Target, a type II toxin-antitoxin system RelE/ParE family toxin from Flavobacteriaceae: MGVYKLSSKASVDIAEIFEYGISKFGLNQARYYLKEMEECFTMLPVRPELRREAFYLYKSLYRYRFKSHVIFYTLDGNEAFIIRVLGQYMDFSKHI

Starting antibody Fv: VH: EVQLVESGGVLVKPGGSLKLSCAASGFPLSNYLMSWVRQTPEKRLEWVATIDLIFGGTYYTDDVKGRFTVSRDNARNNLFLQMSHLRSEDTGIYYCSRVDFDTISLFWGRGTTLTVSS VL: DIQMTQSPTSLSVSVGETVTITCRISENAKKYLAWYQQKEGKSPQLLVYAASNLADGVPSRFSGSGSGTQYSLKINSLQSEDFGNYYCQHIYEGTVTFGGGTKVEIK

Folding the sequences together gives this model.
Amino acid sequence: MGVYKLSSKASVDIAEIFEYGISKFGLNQARYYLKEMEECFTMLPVRPELRREAFYLYKSLYRYRFKSHVIFYTLDGNEAFIIRVLGQYMDFSKHI
Amino acid sequence: EVQLVESGGVLVKPGGSLKLSCAASGFPLSNYLMSWVRQTPEKRLEWVATIDLIFGGTYYTDDVKGRFTVSRDNARNNLFLQMSHLRSEDTGIYYCSRVDFDTISLFWGRGTTLTVSS
Amino acid sequence: DIQMTQSPTSLSVSVGETVTITCRISENAKKYLAWYQQKEGKSPQLLVYAASNLADGVPSRFSGSGSGTQYSLKINSLQSEDFGNYYCQHIYEGTVTFGGGTKVEIK
């Protein structure tokens, strides 16, 4: 497995995902989701065939869909630099 | 259901100012590349401005630099286009658009019509 | 600056004919090229993305092709509901570029 680093914005993104997960699904489910996400971060540098280019945003930027989120990252050898982790959907309509 | 609903288009005299709004629903707009695109009376599509999801960077077509500002309100899920020093060439239908992650293509709002005329 | 040239600018065709619209771009678009249809009074709607993939619900008589600097949209056996304006579009590093448009009119 590879290694990873988080940008400061990615760290905030992950914290917000965790907080939301606790409020909607409970602590155990939120912890499990983050555990799987971290495993994904360590996989990305060693599985380059899974990456998708995000050149419509920035040169050398890649993206990977992890469940309901998209991971934006760059690669340097065996290391992924996680730039953002962003949710694709907002569940506002389901609260009604 | 993903929706983009623009508002604020009116008749304005040259030199005037106006703010367009776009209400997004069904997705968090701050997590997408969001753009304003206008359609001229001649039916040409012209990109106006973009705000990106990574750091909130803003990009403008040369024609509008210094006159237009794109911004967003993440809490209300709204995108804005603040316009000043309006010209007759700014006349058109203004669309809010979202760039899709998978297709790298635009999802279009319904548009709002701006007319700049004396 | 990216330049996109779309041709023809207009077409007058009969139902059942095959139509080809081309889009030439000044740089390698790397297949990040989309096609839209706009009917009178409506917003543009996605037909093709990534040069050759049909969007959901688009009839199979539409097809996209191309690579590098040249791309095409083909309409086989054109139907009466296919009239309208067609646009190609590219996006790169936050900027969006459109072709000049093609008006398709039914005889």

The site centers on target strands carrying Arg63, Phe72, Arg84 and Leu86, flanked by a loop through Phe55, Tyr56, Leu57 and Tyr58 and another through Gln88. Antibody residues are marked HC (heavy chain) or LC (light chain) and numbered sequentially along each chain; unmarked residues belong to the target.

Every structure and binding effect here is computed, not measured. Each step modifies the reference, meaning the best design so far.

## Step 1: HC 104, LC 92 and 95

Think of HC isoleucine 104 to aspartate, LC tyrosine 92 to serine and LC threonine 95 to isoleucine as a large predicted downgrade to binding. In the reference, HC Ile104 rests against Tyr56 and LC Tyr92 against Phe55, while LC Thr95 has no lasting contact. The variant cannot be placed reliably, but small polar side chains plausibly cover those aromatic rings poorly.

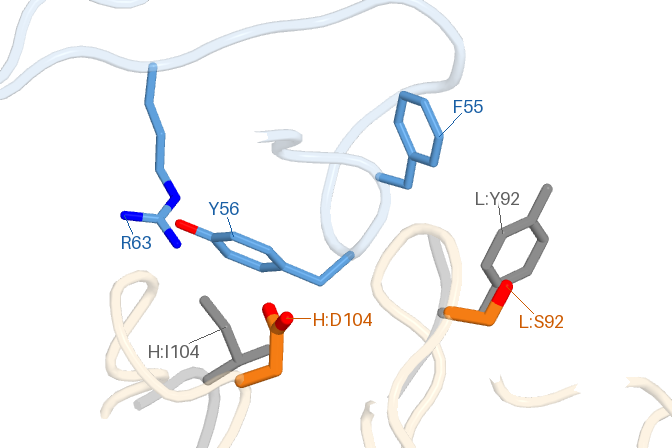
HC isoleucine 104 to aspartate and LC tyrosine 92 to serine, overlaid on the reference pose near Phe55, Tyr56 and Arg63, with old side chains gray, new ones orange and target residues blue. These views use one predicted model apiece and draw its polar contacts as dashes; a bond that most other predictions lack is treated as absent in the text.

## Step 2: HC 27 and 32, LC 32

Once HC phenylalanine 27 to tyrosine, HC tyrosine 32 to leucine and LC tyrosine 32 to glutamine are made, the binder is predicted to grip more loosely than the reference. HC Phe27 only grazes the target, but HC Tyr32 hydrogen-bonds to the Gln88 backbone and LC Tyr32 to Glu53. Losing those tyrosines may be the cost, though the new pose is too uncertain to tell.

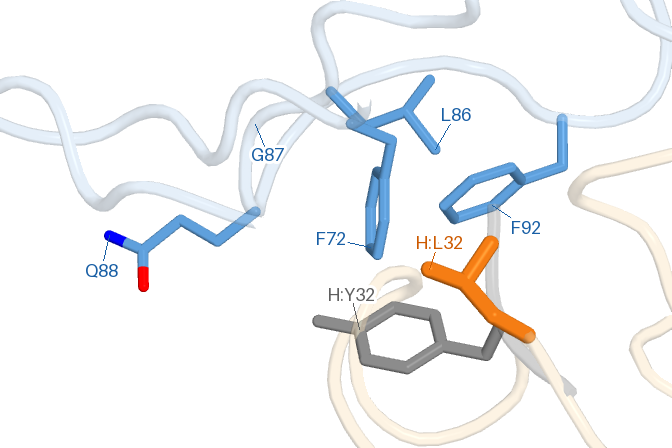
HC tyrosine 32 to leucine, with Phe72, Leu86 and Gln88.

## Step 3: HC 28, 53 and 102

When HC proline 28 to lysine, HC leucine 53 to valine and HC aspartate 102 to valine are introduced, predicted binding declines sharply. HC Pro28 normally lies along Gln88, Tyr89 and Met90, and HC Leu53 against Leu57, Phe72 and Leu86. HC Asp102 forms salt bridges with Arg63 and Arg65, which valine cannot do. With no dependable pose, any of the replacements could be responsible.

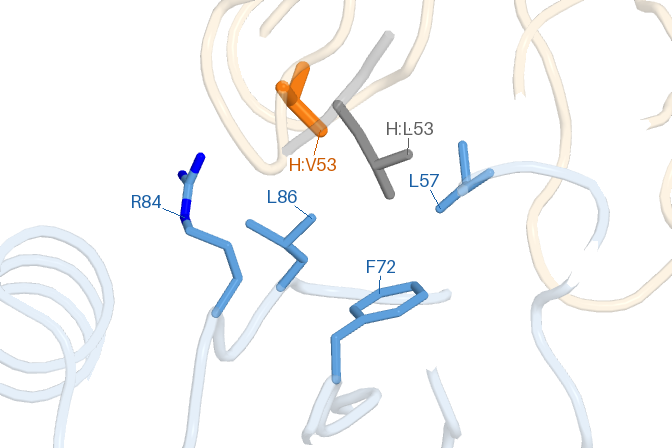
HC leucine 53 to valine, with Leu57, Phe72, Arg84 and Leu86.

## Step 4: HC 27, LC 30 and 94

The variant with HC phenylalanine 27 to tyrosine, LC lysine 30 to leucine and LC glycine 94 to methionine is a much weaker predicted binder than the reference. The first two positions only brush the target, whereas LC Gly94 bonds backbone to backbone with Tyr56. A long side chain might crowd that pairing, but the model offers no firm placement to check.

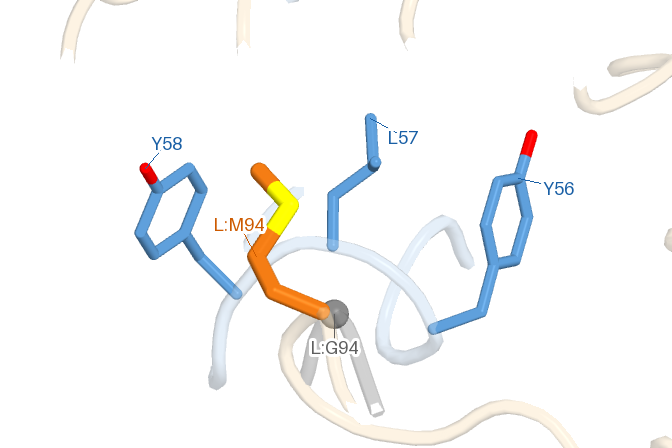
LC glycine 94 to methionine, with Tyr56, Leu57 and Tyr58.

## Step 5: HC 101, LC 92 and 93

Think of HC phenylalanine 101 to asparagine, LC tyrosine 92 to valine and LC glutamate 93 to glutamine as a predicted upgrade to binding. In CDR-H3, HC Phe101 leans on Val70, Phe72 and Gln88. Asparagine gives up Val70, keeps Phe72 and the backbone bond to Arg63, and adds hydrogen bonds to Tyr56 and Gln88, suggesting this spot suits a small amide.

LC Val92 still meets Phe55. LC Gln93 keeps the backbone pairing with Phe55 and Tyr56 but drops a bond to the Lys59 backbone. The credit cannot be divided, and all three replacements enter the reference.

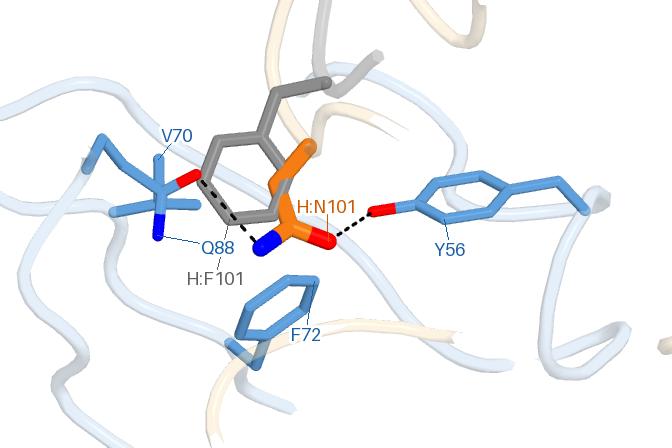
HC phenylalanine 101 to asparagine, with Tyr56, Val70, Phe72 and Gln88.

## Step 6: HC 33, 100 and 107

Once HC leucine 33 to arginine, HC aspartate 100 to glycine and HC phenylalanine 107 to leucine are made, the expected grip is far looser. Only HC Leu33 has a steady target partner, the nonpolar Leu57, an unlikely match for arginine. The other replacements could disturb the shape of CDR-H3. No trustworthy pose emerges to separate these possibilities.

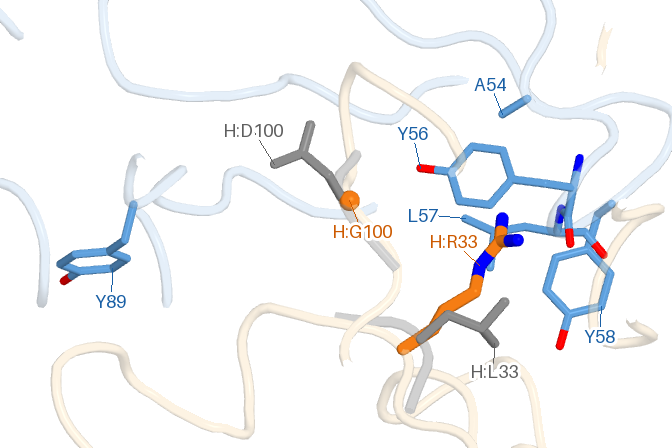
HC leucine 33 to arginine and HC aspartate 100 to glycine, overlaid on the reference pose near Tyr56, Leu57 and Tyr58.

## Step 7: HC 26, LC 91 and 95

When HC glycine 26 to lysine, LC isoleucine 91 to valine and LC threonine 95 to isoleucine are introduced, predicted binding improves. LC Val91 keeps isoleucine's contact with Tyr56, while neither HC Lys26 nor LC Ile95 engages the target steadily. Elsewhere, LC Gln93 gains Lys59 and HC Pro28 loses Tyr89. These shifts do not readily explain the gain. All three replacements carry forward.

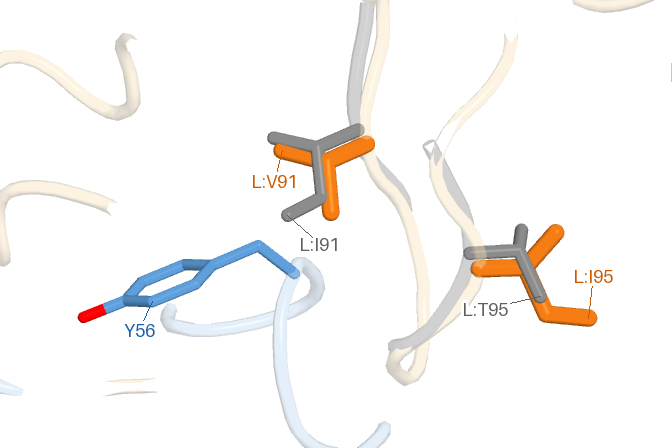
LC isoleucine 91 to valine and LC threonine 95 to isoleucine, with Tyr56.

## Step 8: HC 53 and 104, LC 93

The variant with HC leucine 53 to tyrosine, HC isoleucine 104 to glutamate and LC glutamine 93 to lysine is predicted to be far weaker than the reference. Its pose is unresolved, leaving several suspects. Tyrosine brings bulk and a hydroxyl to the Leu57, Phe72 and Leu86 patch, glutamate puts charge beside Tyr56, and lysine may repel Lys59.

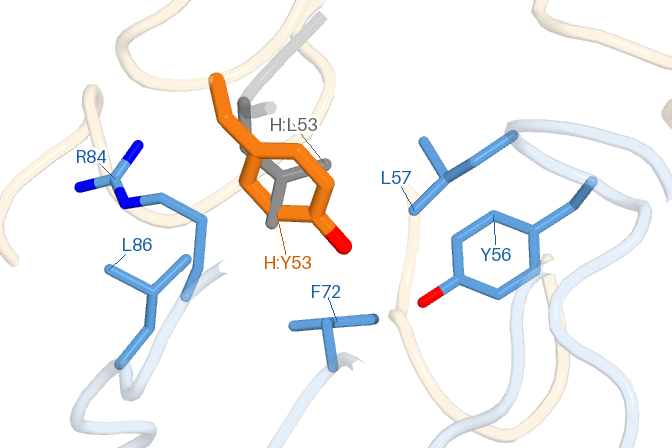
HC leucine 53 to tyrosine, overlaid on the reference pose near Leu57, Phe72, Arg84 and Leu86.

## Step 9: HC 33

Think of HC leucine 33 to valine as a major downgrade to predicted binding. Valine keeps the Leu57 contact and adds Tyr56, while HC Tyr32 stops leaning on Gln88 and other contacts appear elsewhere. Contacts alone do not account for such a drop; perhaps the shorter, branched side chain fills the space less well.

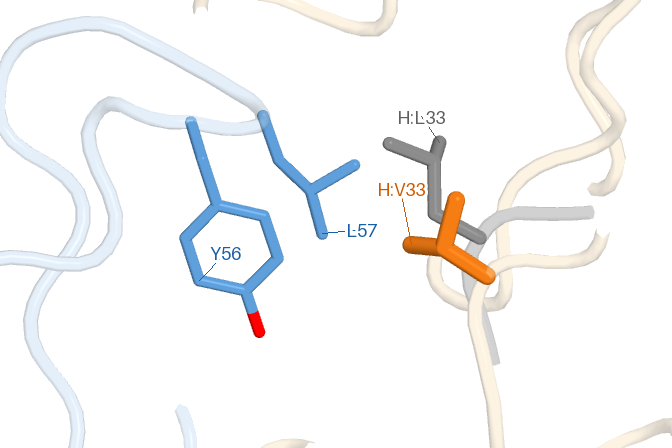
HC leucine 33 to valine, with Tyr56 and Leu57.

## Step 10: HC 104

Once HC isoleucine 104 to methionine is made, the modelled grip is much looser. Isoleucine touches Tyr56 and Arg63; methionine keeps Tyr56 but leaves Arg63 for Ala54 and Phe55. CDR-H2 shifts too, gaining some contacts while HC Asp52 loses Tyr58 and HC Leu53 loses Leu57. Being hydrophobic is apparently not enough here, and isoleucine's compact shape probably matters.

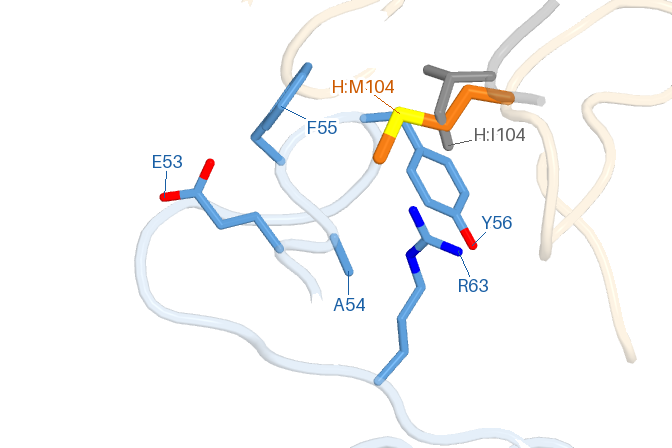
HC isoleucine 104 to methionine, with Ala54, Phe55, Tyr56 and Arg63.

## Step 11: HC 101 and 104, LC 91

When HC asparagine 101 to aspartate, HC isoleucine 104 to aspartate and LC valine 91 to isoleucine are introduced, predicted binding falls steeply and the pose becomes unreliable. All three positions touch Tyr56 in the reference. The LC replacement merely restores the starting residue, so the acids are likelier causes: they add charge near the ring and remove the amide donor of HC Asn101.

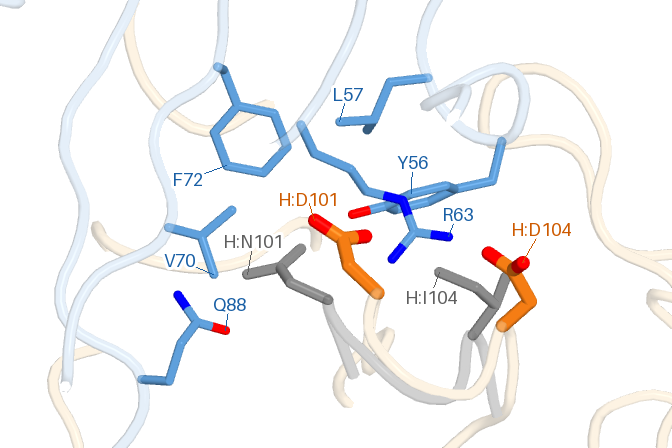
HC asparagine 101 and HC isoleucine 104 each to aspartate, overlaid on the reference pose near Tyr56, Arg63, Phe72 and Gln88.

## Step 12: LC 94

The LC glycine 94 to alanine variant is about the same as the reference in predicted binding. The backbone bond to Tyr56 survives, so there seems to be room for a methyl group, with no clear benefit. The reference keeps glycine.

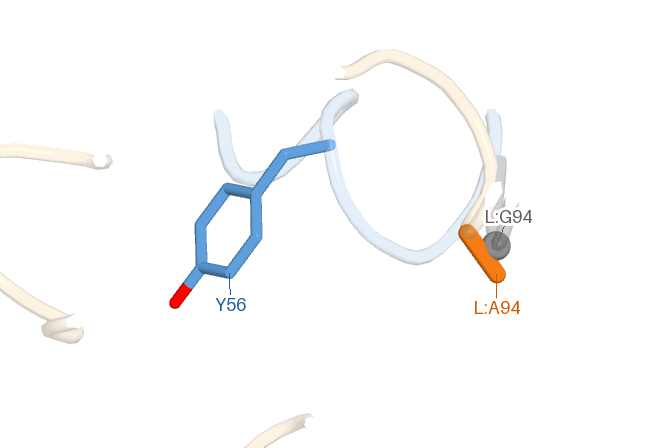
LC glycine 94 to alanine, with Tyr56.

## Step 13: HC 53, 54 and 59

Think of HC leucine 53 to phenylalanine, HC isoleucine 54 to valine and HC tyrosine 59 to valine as a predicted downgrade. HC Phe53 retains leucine's partners. HC Ile54 spans Leu57, Tyr58, Leu61, Phe72 and Arg84, but valine holds only Tyr58 and adds a backbone bond to Lys9. HC Val59 cannot make tyrosine's hydrogen bond to Tyr58. The two valines look costlier, though neither is tested alone.

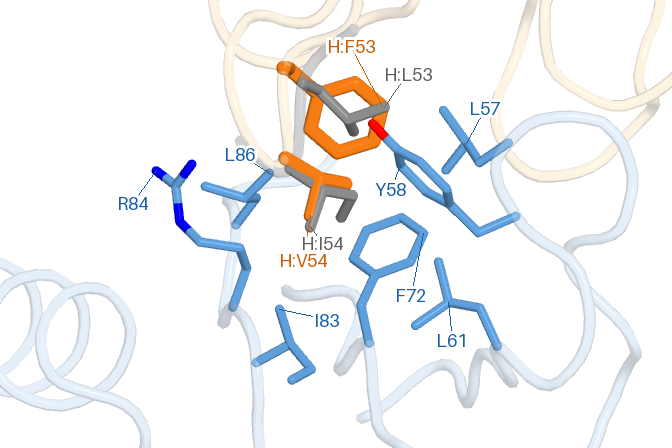
HC isoleucine 54 to valine and HC leucine 53 to phenylalanine, with Leu57, Tyr58, Leu61, Phe72 and Arg84.

## Step 14: HC 53

Once HC leucine 53 to proline is made, the binder is predicted to grip far more tightly than the reference. Proline gives up Phe72 but keeps Leu57, Leu86 and the backbone bond to Arg84. Next door, HC Ile54 regains its own backbone bond to Arg84, and HC Phe55 reaches Ile83. Proline's ring restricts the backbone and may hold CDR-H2 in a shape that fits, something valine, tyrosine and phenylalanine cannot do in the same way. This becomes the reference.

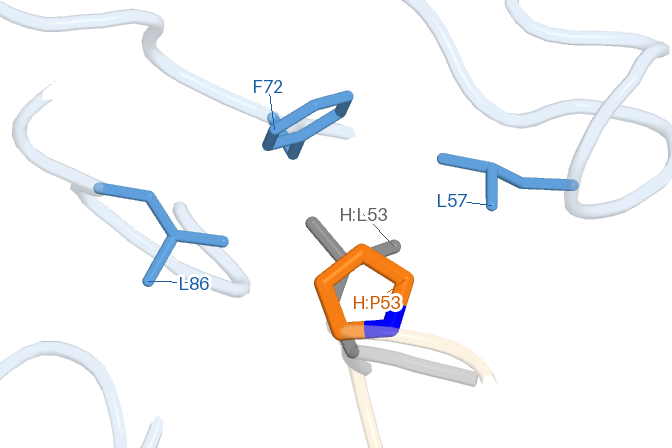
HC leucine 53 to proline, with Leu57, Phe72 and Leu86.

## Step 15: HC 31, LC 32 and 91

When HC asparagine 31 to lysine, LC tyrosine 32 to valine and LC valine 91 to asparagine are introduced, predicted binding declines heavily. HC Asn31 sits against Leu86 and bonds to the Gly87 backbone, LC Val91 meets Tyr56, and LC Tyr32 by now only skims the target. The variant has no credible pose; a long lysine or a polar neighbor for Tyr56 could each spoil the fit.

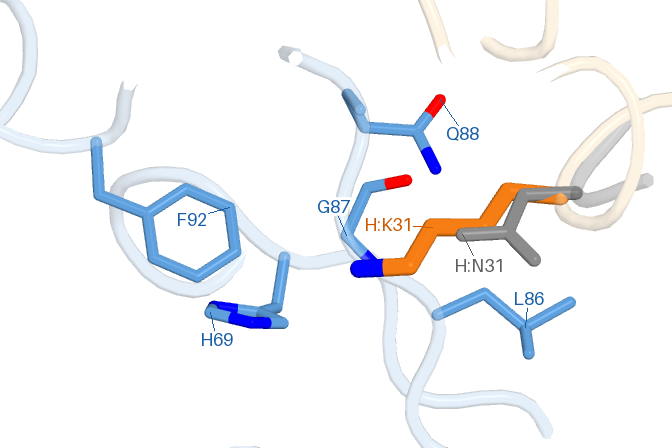
HC asparagine 31 to lysine, overlaid on the reference pose near Leu86, Gly87 and Gln88.

## What this target wants

The best design comes from step 14, with a confidently modelled interface and far better predicted binding than the start. It carries HC Lys26, HC Pro53, HC Asn101, LC Val91, LC Val92, LC Gln93 and LC Ile95.

Its sequence: VH: EVQLVESGGVLVKPGGSLKLSCAASKFPLSNYLMSWVRQTPEKRLEWVATIDPIFGGTYYTDDVKGRFTVSRDNARNNLFLQMSHLRSEDTGIYYCSRVDNDTISLFWGRGTTLTVSS VL: DIQMTQSPTSLSVSVGETVTITCRISENAKKYLAWYQQKEGKSPQLLVYAASNLADGVPSRFSGSGSGTQYSLKINSLQSEDFGNYYCQHVVQGIVTFGGGTKVEIK

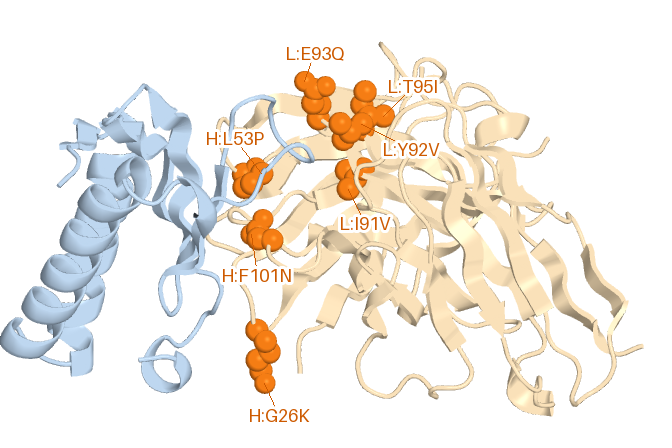
The whole final complex, with the target pale blue, the binder pale orange and side chains that differ from the start as orange spheres.

The predictions favor well-fitted nonpolar side chains around Tyr56 and Leu57: HC Leu33, HC Ile104 and LC Val91. Toward Arg84 and Leu86, they favor HC Pro53, the clearest individual gain, followed by the broadly contacting HC Ile54.

The favored design also pairs polar groups closely. HC Asn101 bonds to Tyr56 and Gln88, HC Asp102 offers an acid to Arg65, HC Asp52 and HC Tyr59 hold Tyr58, and HC Asn31 and HC Tyr32 bond to Gly87 and Gln88. LC Gln93 and a small residue at LC 94 pair with the target loop's backbone.

The predictions argue most directly against valine at HC 33 and methionine at HC 104, mild though both look. On evidence from combined replacements only, they also discourage acids at HC 104, bulk at HC 53 or LC 94, and removing the polar side chains that bond to the target's loops and arginines.